Mutating a minibinder against a DUF3783 domain-containing protein

The starting design was a 76-residue minibinder that laid a long N-terminal loop, its first helix and a later turn against a DUF3783 domain-containing protein from Eubacteriales. The structures and binding effects described here are plausible, but all were computed and none measured.

The target sequence, possibly one domain of the protein, was: MSVKPTILIYNFTDRKRKNKIQAFCGMHGIRVKMVAKEDYGRAIRTLFEASLEVPDGDCKQEVLESFDDEMLVMCQLGRQMDLLLNYLRKERVHIPLKAVLTPVNQEWDSVRLYHEIKSEHEQMTGQPLKK

The binder began as: NYSDFPGLFNYIPDDEKDVEKYIRWKLKKYIKEQYKKGYSKEEIKKKFEKYAEEYLKEIFPKEYKTIMRVFEELLN

Co-folded model of the target and the binder:
């Protein structure tokens, strides 16, 4: 049984931008999951795997930090990653914080991944995030 | 054991022109850290090639050739 390609999205509040992402993913068989702030303390692997449900109490107690910036995490997209990136560029959906799920970072929580790719974004552009 | 691979390629550059620059930056940092830990050139090559074949080829099918070319350049 193959694992479905999935994107995790964080803090996408603009309906038009979110709809464009969801339309592409629906057309290409990519699952879209919104990650709520109460789940920021869970290992990202558990957010990606559809069959896992974590009891609410444990995750809620461990979430001490959140973030409000948009973030998009691509999970097992393979060749569809380039298609999605080209689509976002074509549709002018600018998402500075984009990550790819790896064997290493899947064990991190969302806050750790956010800080890591925010740091890498600053290194590559020479500038902090613009809101 | 993935403890030797500190999340090499987490981030996706917004500009496609920056992709090779990002790959080079991360691989240079990785290779430097491996030498600092006392691994030889051949040990680094064997470890990275195993990780790349097992995971990076599937995760980054478009970038895989560039990753391996840049790795070879930096290791030599």
């Amino acid at each position: 049984m193959s694992v479905k390609p999935t994107i995790l999205i964080y803090n996408f509040t603009d309906r038009k931008r979110k709809n464009k992402i969801q339309a592409f993913c629906g057309m290409h068989g990519i699952r879209v999951k919104m990650v709520a702030k109460e789940d920021y303390g869970r290992a990202i692997r558990t957010l990606f795997e559809a069959s896992l449900e974590v009891p609410d109490g444990d995750c809620k107690q461990e979430v001490l930090e959140s973030f409000d910036d948009e973030m998009l995490v691509m999970c097992q997209l393979g060749r569809q990653m380039d298609l999605l990136l080209n689509y976002l560029r074509k549709e002018r959906v600018h998402i500075p914080l984009k990550a790819v799920l790896t064997p290493v970072n899947q064990e991190w929580d969302s806050v750790r991944l956010y800080h890591e790719i925010k740091s890498e974004h600053e290194q590559m552009t020479g500038q902090p995030l613009k809101k | 054991n993935y403890s030797d691979f500190p999340g090499l390629f987490n981030y996706i550059p917004d500009d496609e022109k920056d992709v090779e620059k990002y790959i080079r930056w991360k691989l240079k940092k990785y290779i430097k850290e491996q030498y600092k830990k006392g691994y030889s050139k051949e040990e680094i090559k064997k470890k990275f090639e195993k990780y790349a074949e097992e995971y990076l080829k599937e995760i980054f099918p478009k970038e895989y050739k560039t990753i391996m070319r840049v790795f070879e350049e930096l290791l030599n």

Binder residues Asn10 and Ile12 made backbone hydrogen bonds with a target strand, at Val100 and Lys98. The binder's Tyr11 and first helix covered the target helix bearing Glu120 and Met124, while binder Phe60 and Lys62 met target Met81 and Asp82. Each step mutated the parent, meaning the best design so far.

The first step, Lys62Tyr, scored below the parent. The lysine had formed a salt bridge with target Asp82. Tyrosine rested against Asp82 and neighboring Arg79, but a neutral ring probably could not make up for the lost charge pair.

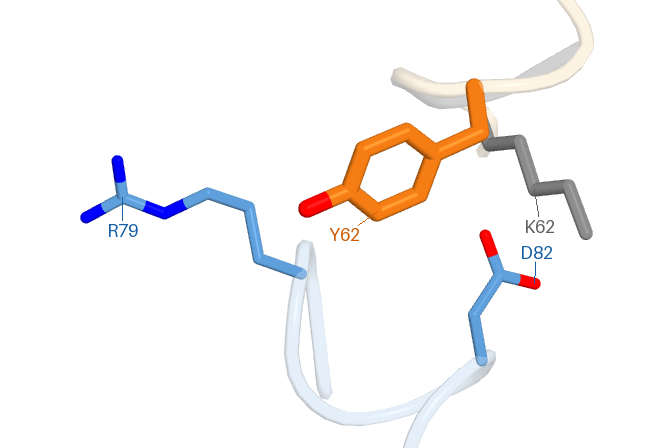
Lys62Tyr near target Arg79 and Asp82, with the old side chain gray, the new one orange and target residues blue. Throughout, dashed lines are the polar contacts of just the one model drawn; the discussion ignores those that don't recur across predictions.

Tyr11Ser with Tyr22Ile was predicted to destabilize the complex greatly. Tyr11 had spread across target Ile117, Glu120, His121 and Met124, whereas serine kept only Ile117 and a hydrogen bond to Glu120. On the binder's first helix, isoleucine lacked the hydroxyl that Tyr22 had offered Glu120. Either loss may have mattered.

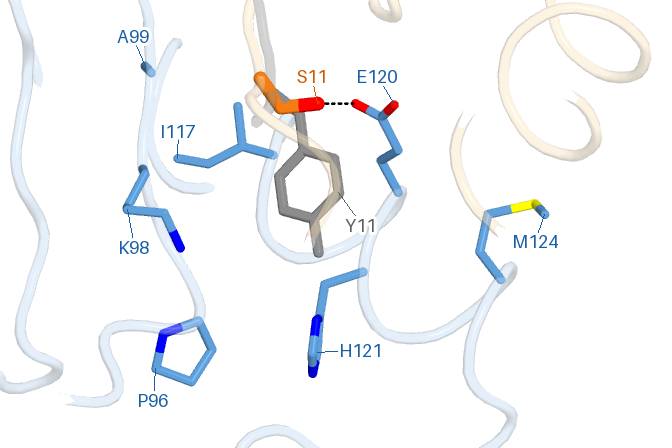
Tyr11Ser with target residues including Ile117, Glu120, His121 and Met124.

Phe5Met and Tyr55His together scored above the parent, and both were carried forward. Position 5, in the long loop, only grazed target Val104 before and after. In the second helix, histidine lay against target Pro103 as tyrosine had. These contacts did not explain the gain.

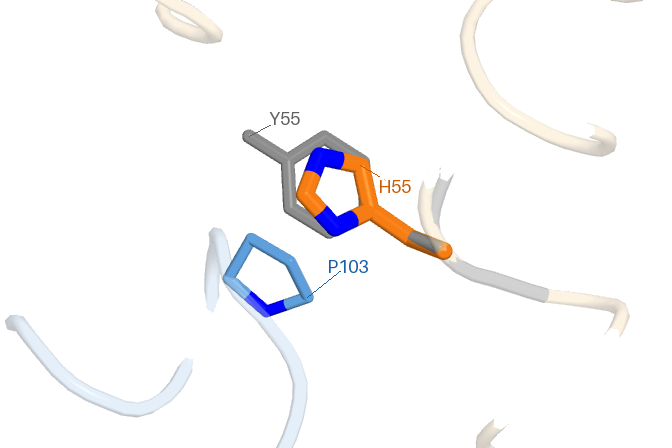
Tyr55His beside target Pro103.

Asn10Asp scored far below this new parent. Aspartate kept the hydrogen bond to target Asn105 and the contact with Trp108, but the backbone bond to Val100 passed to binder Phe9. Where a neutral amide had hydrogen-bonded to target Glu120, two negative charges now met, and they likely repelled each other.

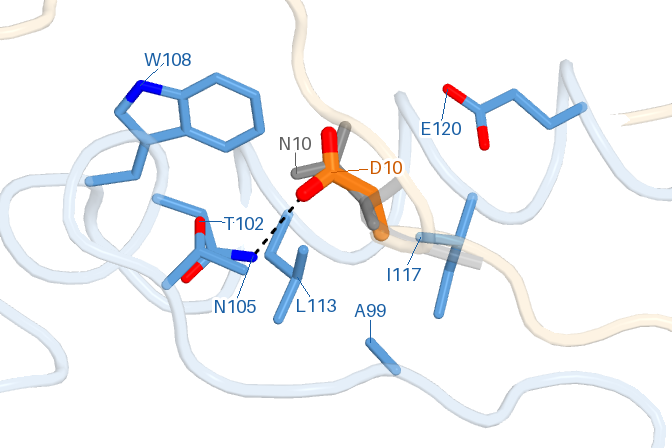
Asn10Asp among target residues including Asn105, Trp108 and Glu120.

Glu63Thr, in the third helix, scored level with the parent. Glutamate had only brushed target Met81 and threonine made no lasting contact, so there seemed little to lose.

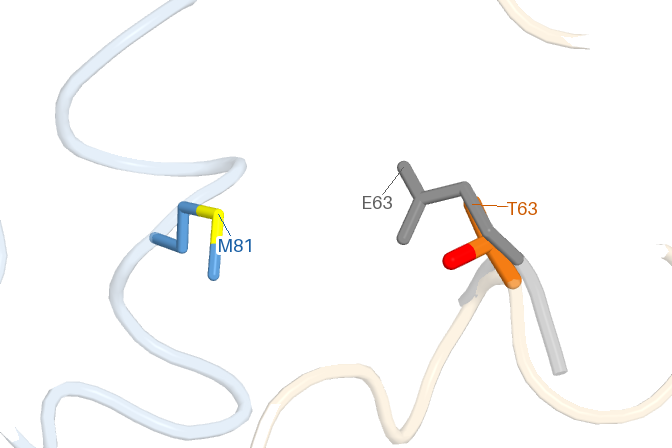
Glu63Thr near target Met81.

The next step, Asn10Glu, was predicted to destabilize the complex severely. The longer side chain touched target Asn105, Trp108 and Leu113, but the position lost its hydrogen bonds. Like aspartate, it placed an acid beside target Glu120, which strengthened the case for repulsion.

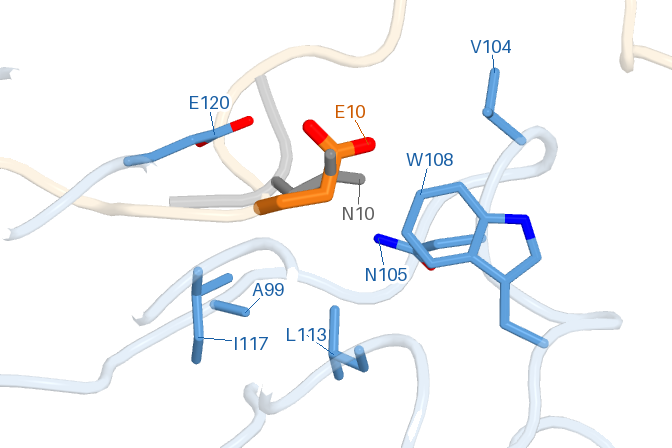
Asn10Glu with target residues including Asn105, Trp108, Leu113 and Glu120.

Phe60Val left the predicted stability about the same. Phenylalanine had spanned target Met81 and Val100, and valine reached only Met81. Binder Phe9 now lay against Val100, perhaps compensating. It also took over the backbone bond from Asn10, so that exchange was not necessarily costly.

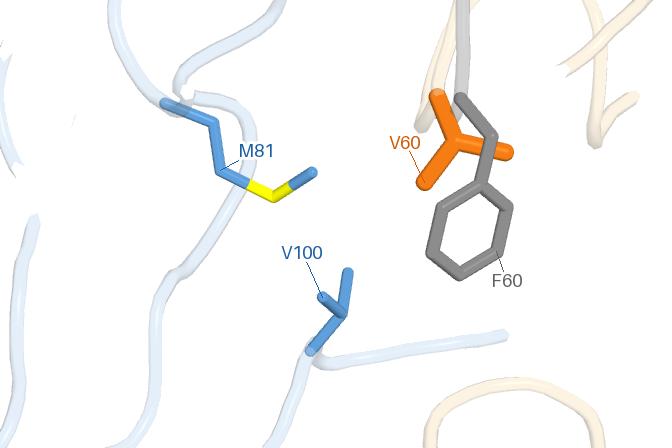
Phe60Val by target Met81 and Val100.

With Glu63Asn, the design again scored on a par with the parent. Asparagine gave up the faint contact with target Met81, as threonine had, suggesting that this position lay outside the working interface.

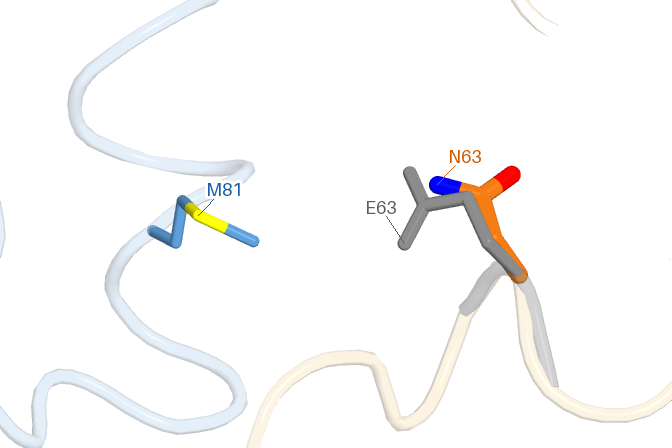
Glu63Asn near target Met81.

Asp18Asn plus Lys21His, both in the first helix, scored far below the parent. Both original residues had leaned on target Met124; histidine still did, but asparagine hardly reached it. In the loop, binder Asn10 lost its bonds to target Val100 and Glu120, and binder Ile12 left target Leu85. The effect thus seemed to spread, though neither mutation could be singled out.

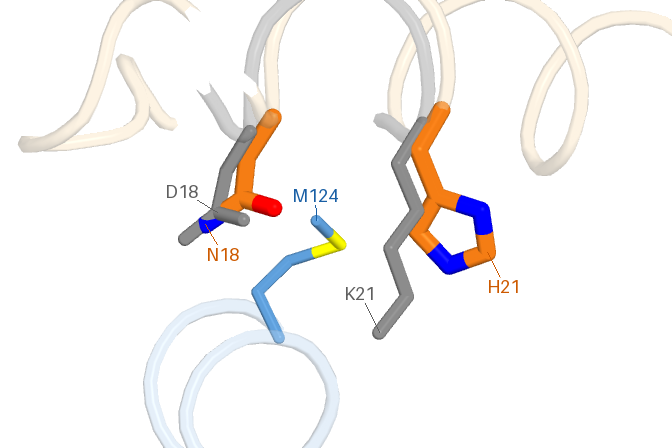
Lys21His and Asp18Asn around target Met124.

Ile12Leu was predicted to destabilize the complex. Isoleucine had nestled among target Met74, Leu85, Lys98 and Val100. Leucine preserved the backbone bond to Lys98 but lost Met74 and Val100. The two side chains are the same size and branch at different carbons, so this hydrophobic patch appeared sensitive to shape.

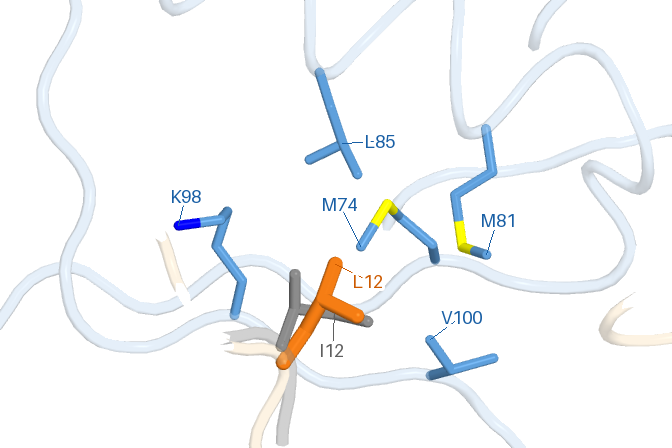
Ile12Leu amid target Met74, Met81, Leu85, Lys98 and Val100.

Asn10Ile combined with Lys62Arg scored below the parent. Arginine maintained the salt bridge to target Asp82. Isoleucine touched target Trp108, Glu116, Ile117 and Glu120, but its side chain could not hydrogen-bond. That made position 10 the likelier cause, although the pair was not separated.

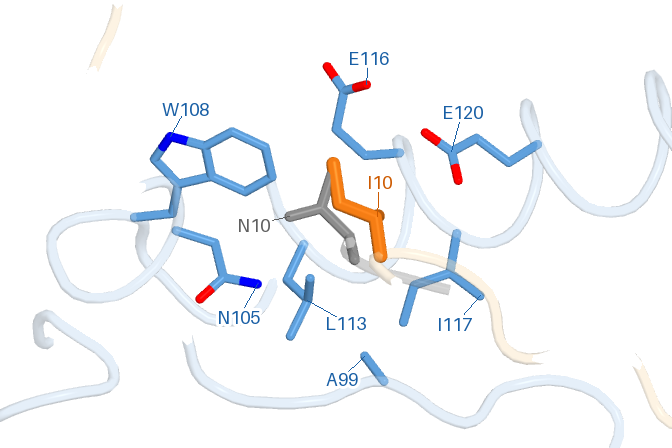
Asn10Ile among target residues including Trp108, Glu116, Ile117 and Glu120.

For Tyr22His with Ile59Leu, a large destabilization was predicted. Histidine stayed on target Met124 but lost all contact with Glu120, perhaps because it is shorter than tyrosine. In the second helix, Ile59 had skimmed target Met81 and the stretch from Val100 to Pro103, while leucine settled against Thr102. The lost tyrosine hydrogen bond was a plausible contributor.

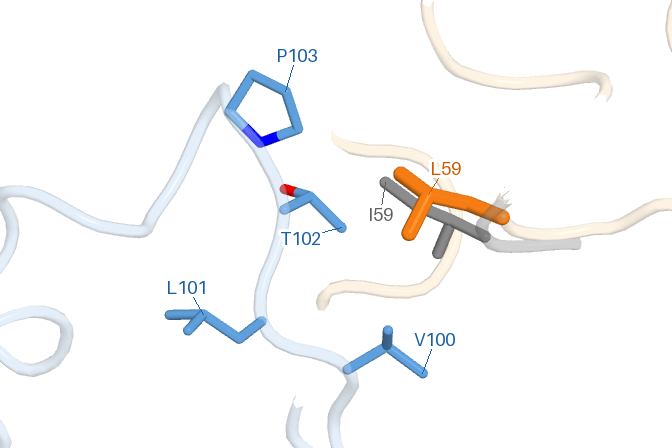
Ile59Leu alongside target Val100, Leu101, Thr102 and Pro103.

Tyr22Ile paired with Ile59Glu also scored far below the parent. Isoleucine retained only target Met124, and glutamate brought a charge to a largely nonpolar spot while scarcely touching target Leu101. Every replacement of Tyr22 had removed its bond to target Glu120 and fared badly, though always alongside another mutation.

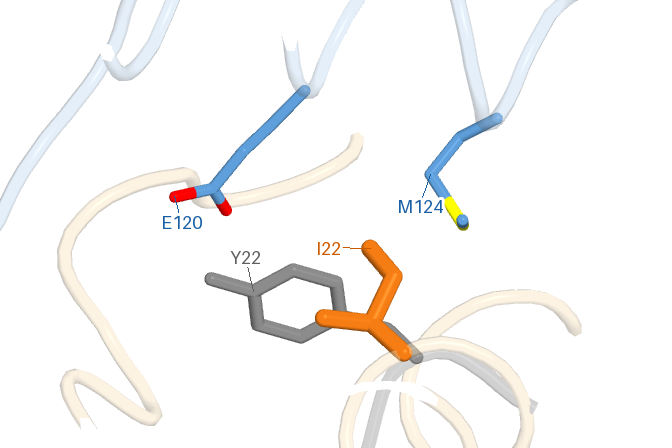
Tyr22Ile next to target Glu120 and Met124.

Lys21Tyr made no appreciable difference to predicted stability. The ring rested on target Met124 as the lysine had, so the positive charge seemed dispensable. This tolerance hinted that Asp18Asn, more than Lys21His, lay behind that pair's result.

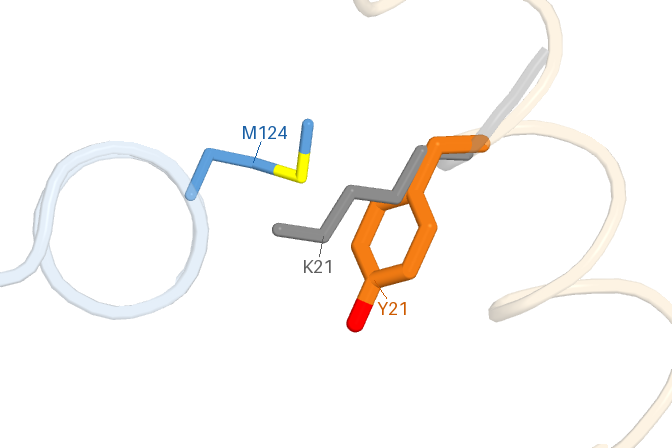
Lys21Tyr against target Met124.

Asp18Asn with the reversion His55Tyr scored far below the parent. Position 55 remained against target Pro103. Asparagine again drew away from target Met124, and binder Asn10 and Ile12 lost the same contacts as in the earlier Asp18Asn pair. Aspartate near the start of a helix can steady it, which might explain the recurrence, but the reversion could also have contributed.

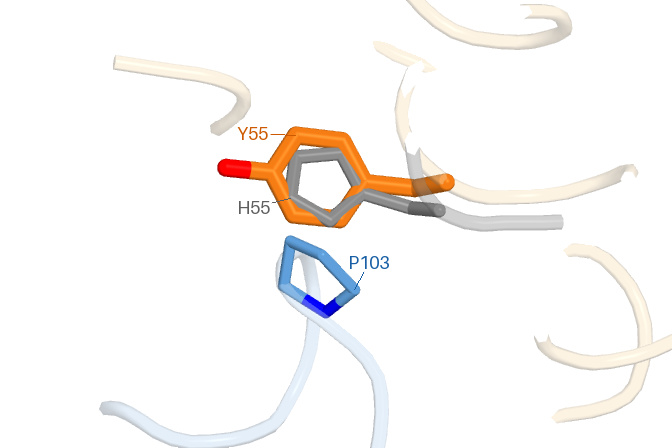
His55Tyr beside target Pro103.

Pro6Glu was predicted to stabilize the complex and joined the parent. Proline, in the long loop, had only grazed target Val104. Glutamate lay along Val104 and Trp108 and formed a salt bridge with Arg112, probably gaining from both its reach and its charge. Binder Asn10 lost its hydrogen bond to target Glu120, so that bond did not appear essential.

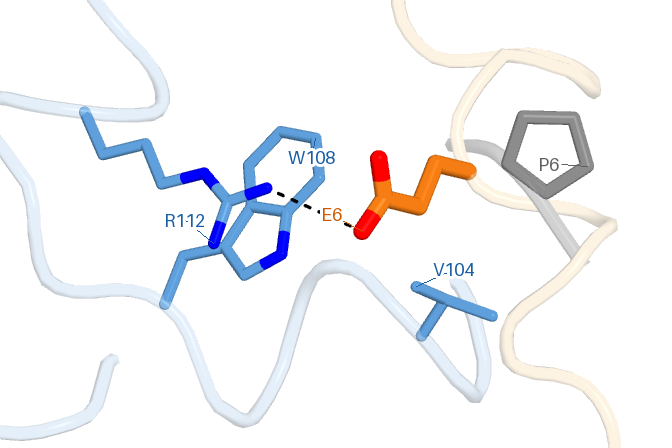
Pro6Glu with target Val104, Trp108 and Arg112.

Tyr30Phe scored about even with the updated parent. Neither ring held a contact with the target from this site in the first helix, so the missing hydroxyl presumably mattered little.

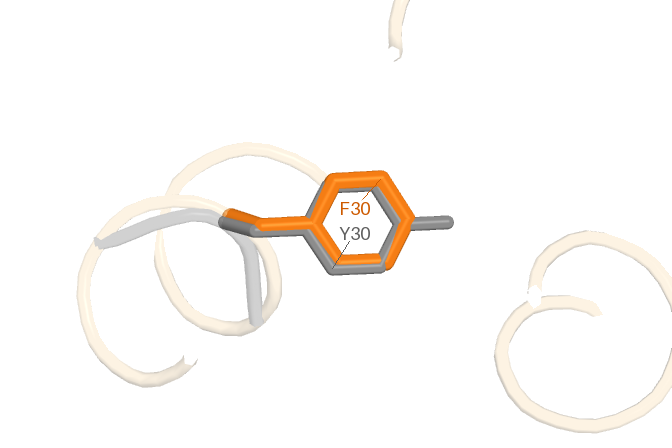
Tyr30Phe, with no target residue close enough to be drawn.

The reversion Met5Phe left predicted stability essentially unchanged, and methionine stayed. Both side chains merely brushed target Val104. This suggested that Tyr55His had supplied the earlier gain, although the parent had since acquired Glu6.

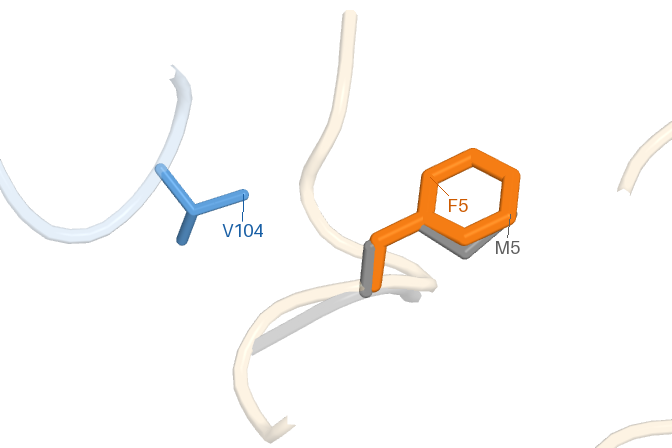
Met5Phe near target Val104.

Ile12Met together with Tyr51Ala scored below the parent. Methionine kept the backbone bond to target Lys98 but traded its other contact there for one with Met81. Alanine, in the second helix, lost the contact Tyr51 had made with target Pro103, and binder Glu6 parted from target Trp108 and Arg112. Any of these changes could have been responsible.

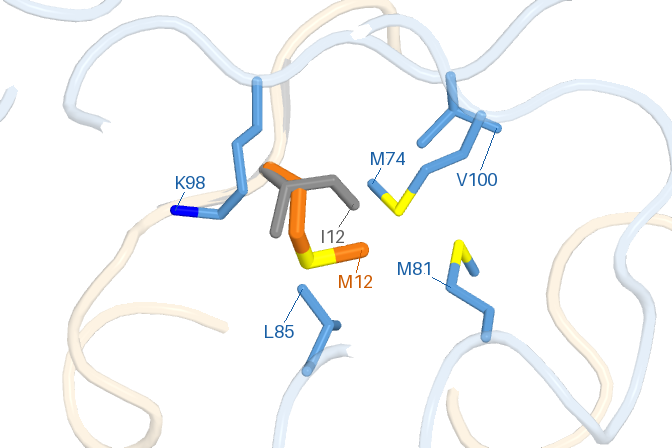
Ile12Met amid target Met74, Met81, Leu85, Lys98 and Val100.

The best design overall carried Phe5Met, Pro6Glu and Tyr55His. It scored far above the start and had a confidently predicted interface.

Its sequence was: NYSDMEGLFNYIPDDEKDVEKYIRWKLKKYIKEQYKKGYSKEEIKKKFEKYAEEHLKEIFPKEYKTIMRVFEELLN

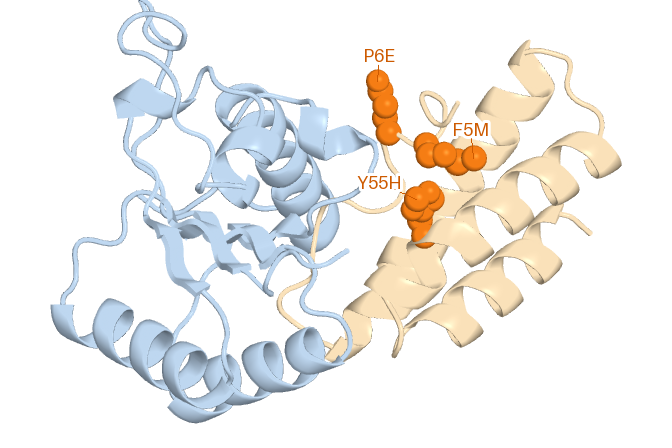
The whole final complex, with the target pale blue, the binder pale orange and side chains that differ from the start as orange spheres.

For this target, the predictions favored a loop hydrogen-bonded to the strand at Lys98 and Val100. Within that binder loop, they favored glutamate at 6 to meet target Arg112, the neutral amide of asparagine at 10, and isoleucine at 12 to fit the hydrophobic patch. A positive charge at binder position 62 suited target Asp82. On evidence from paired mutations, the binder also did best with tyrosines at 11 and 22 against target Glu120 and Met124, aspartate at 18, and histidine at 55 beside target Pro103.

Binder positions 5, 21, 30, 60 and 63 tolerated the single mutations tried. The predictions argued most clearly against an acid at position 10, close to target Glu120, and also against reshaping Ile12, removing the charge at 62 or shrinking the tyrosines that covered the target helix.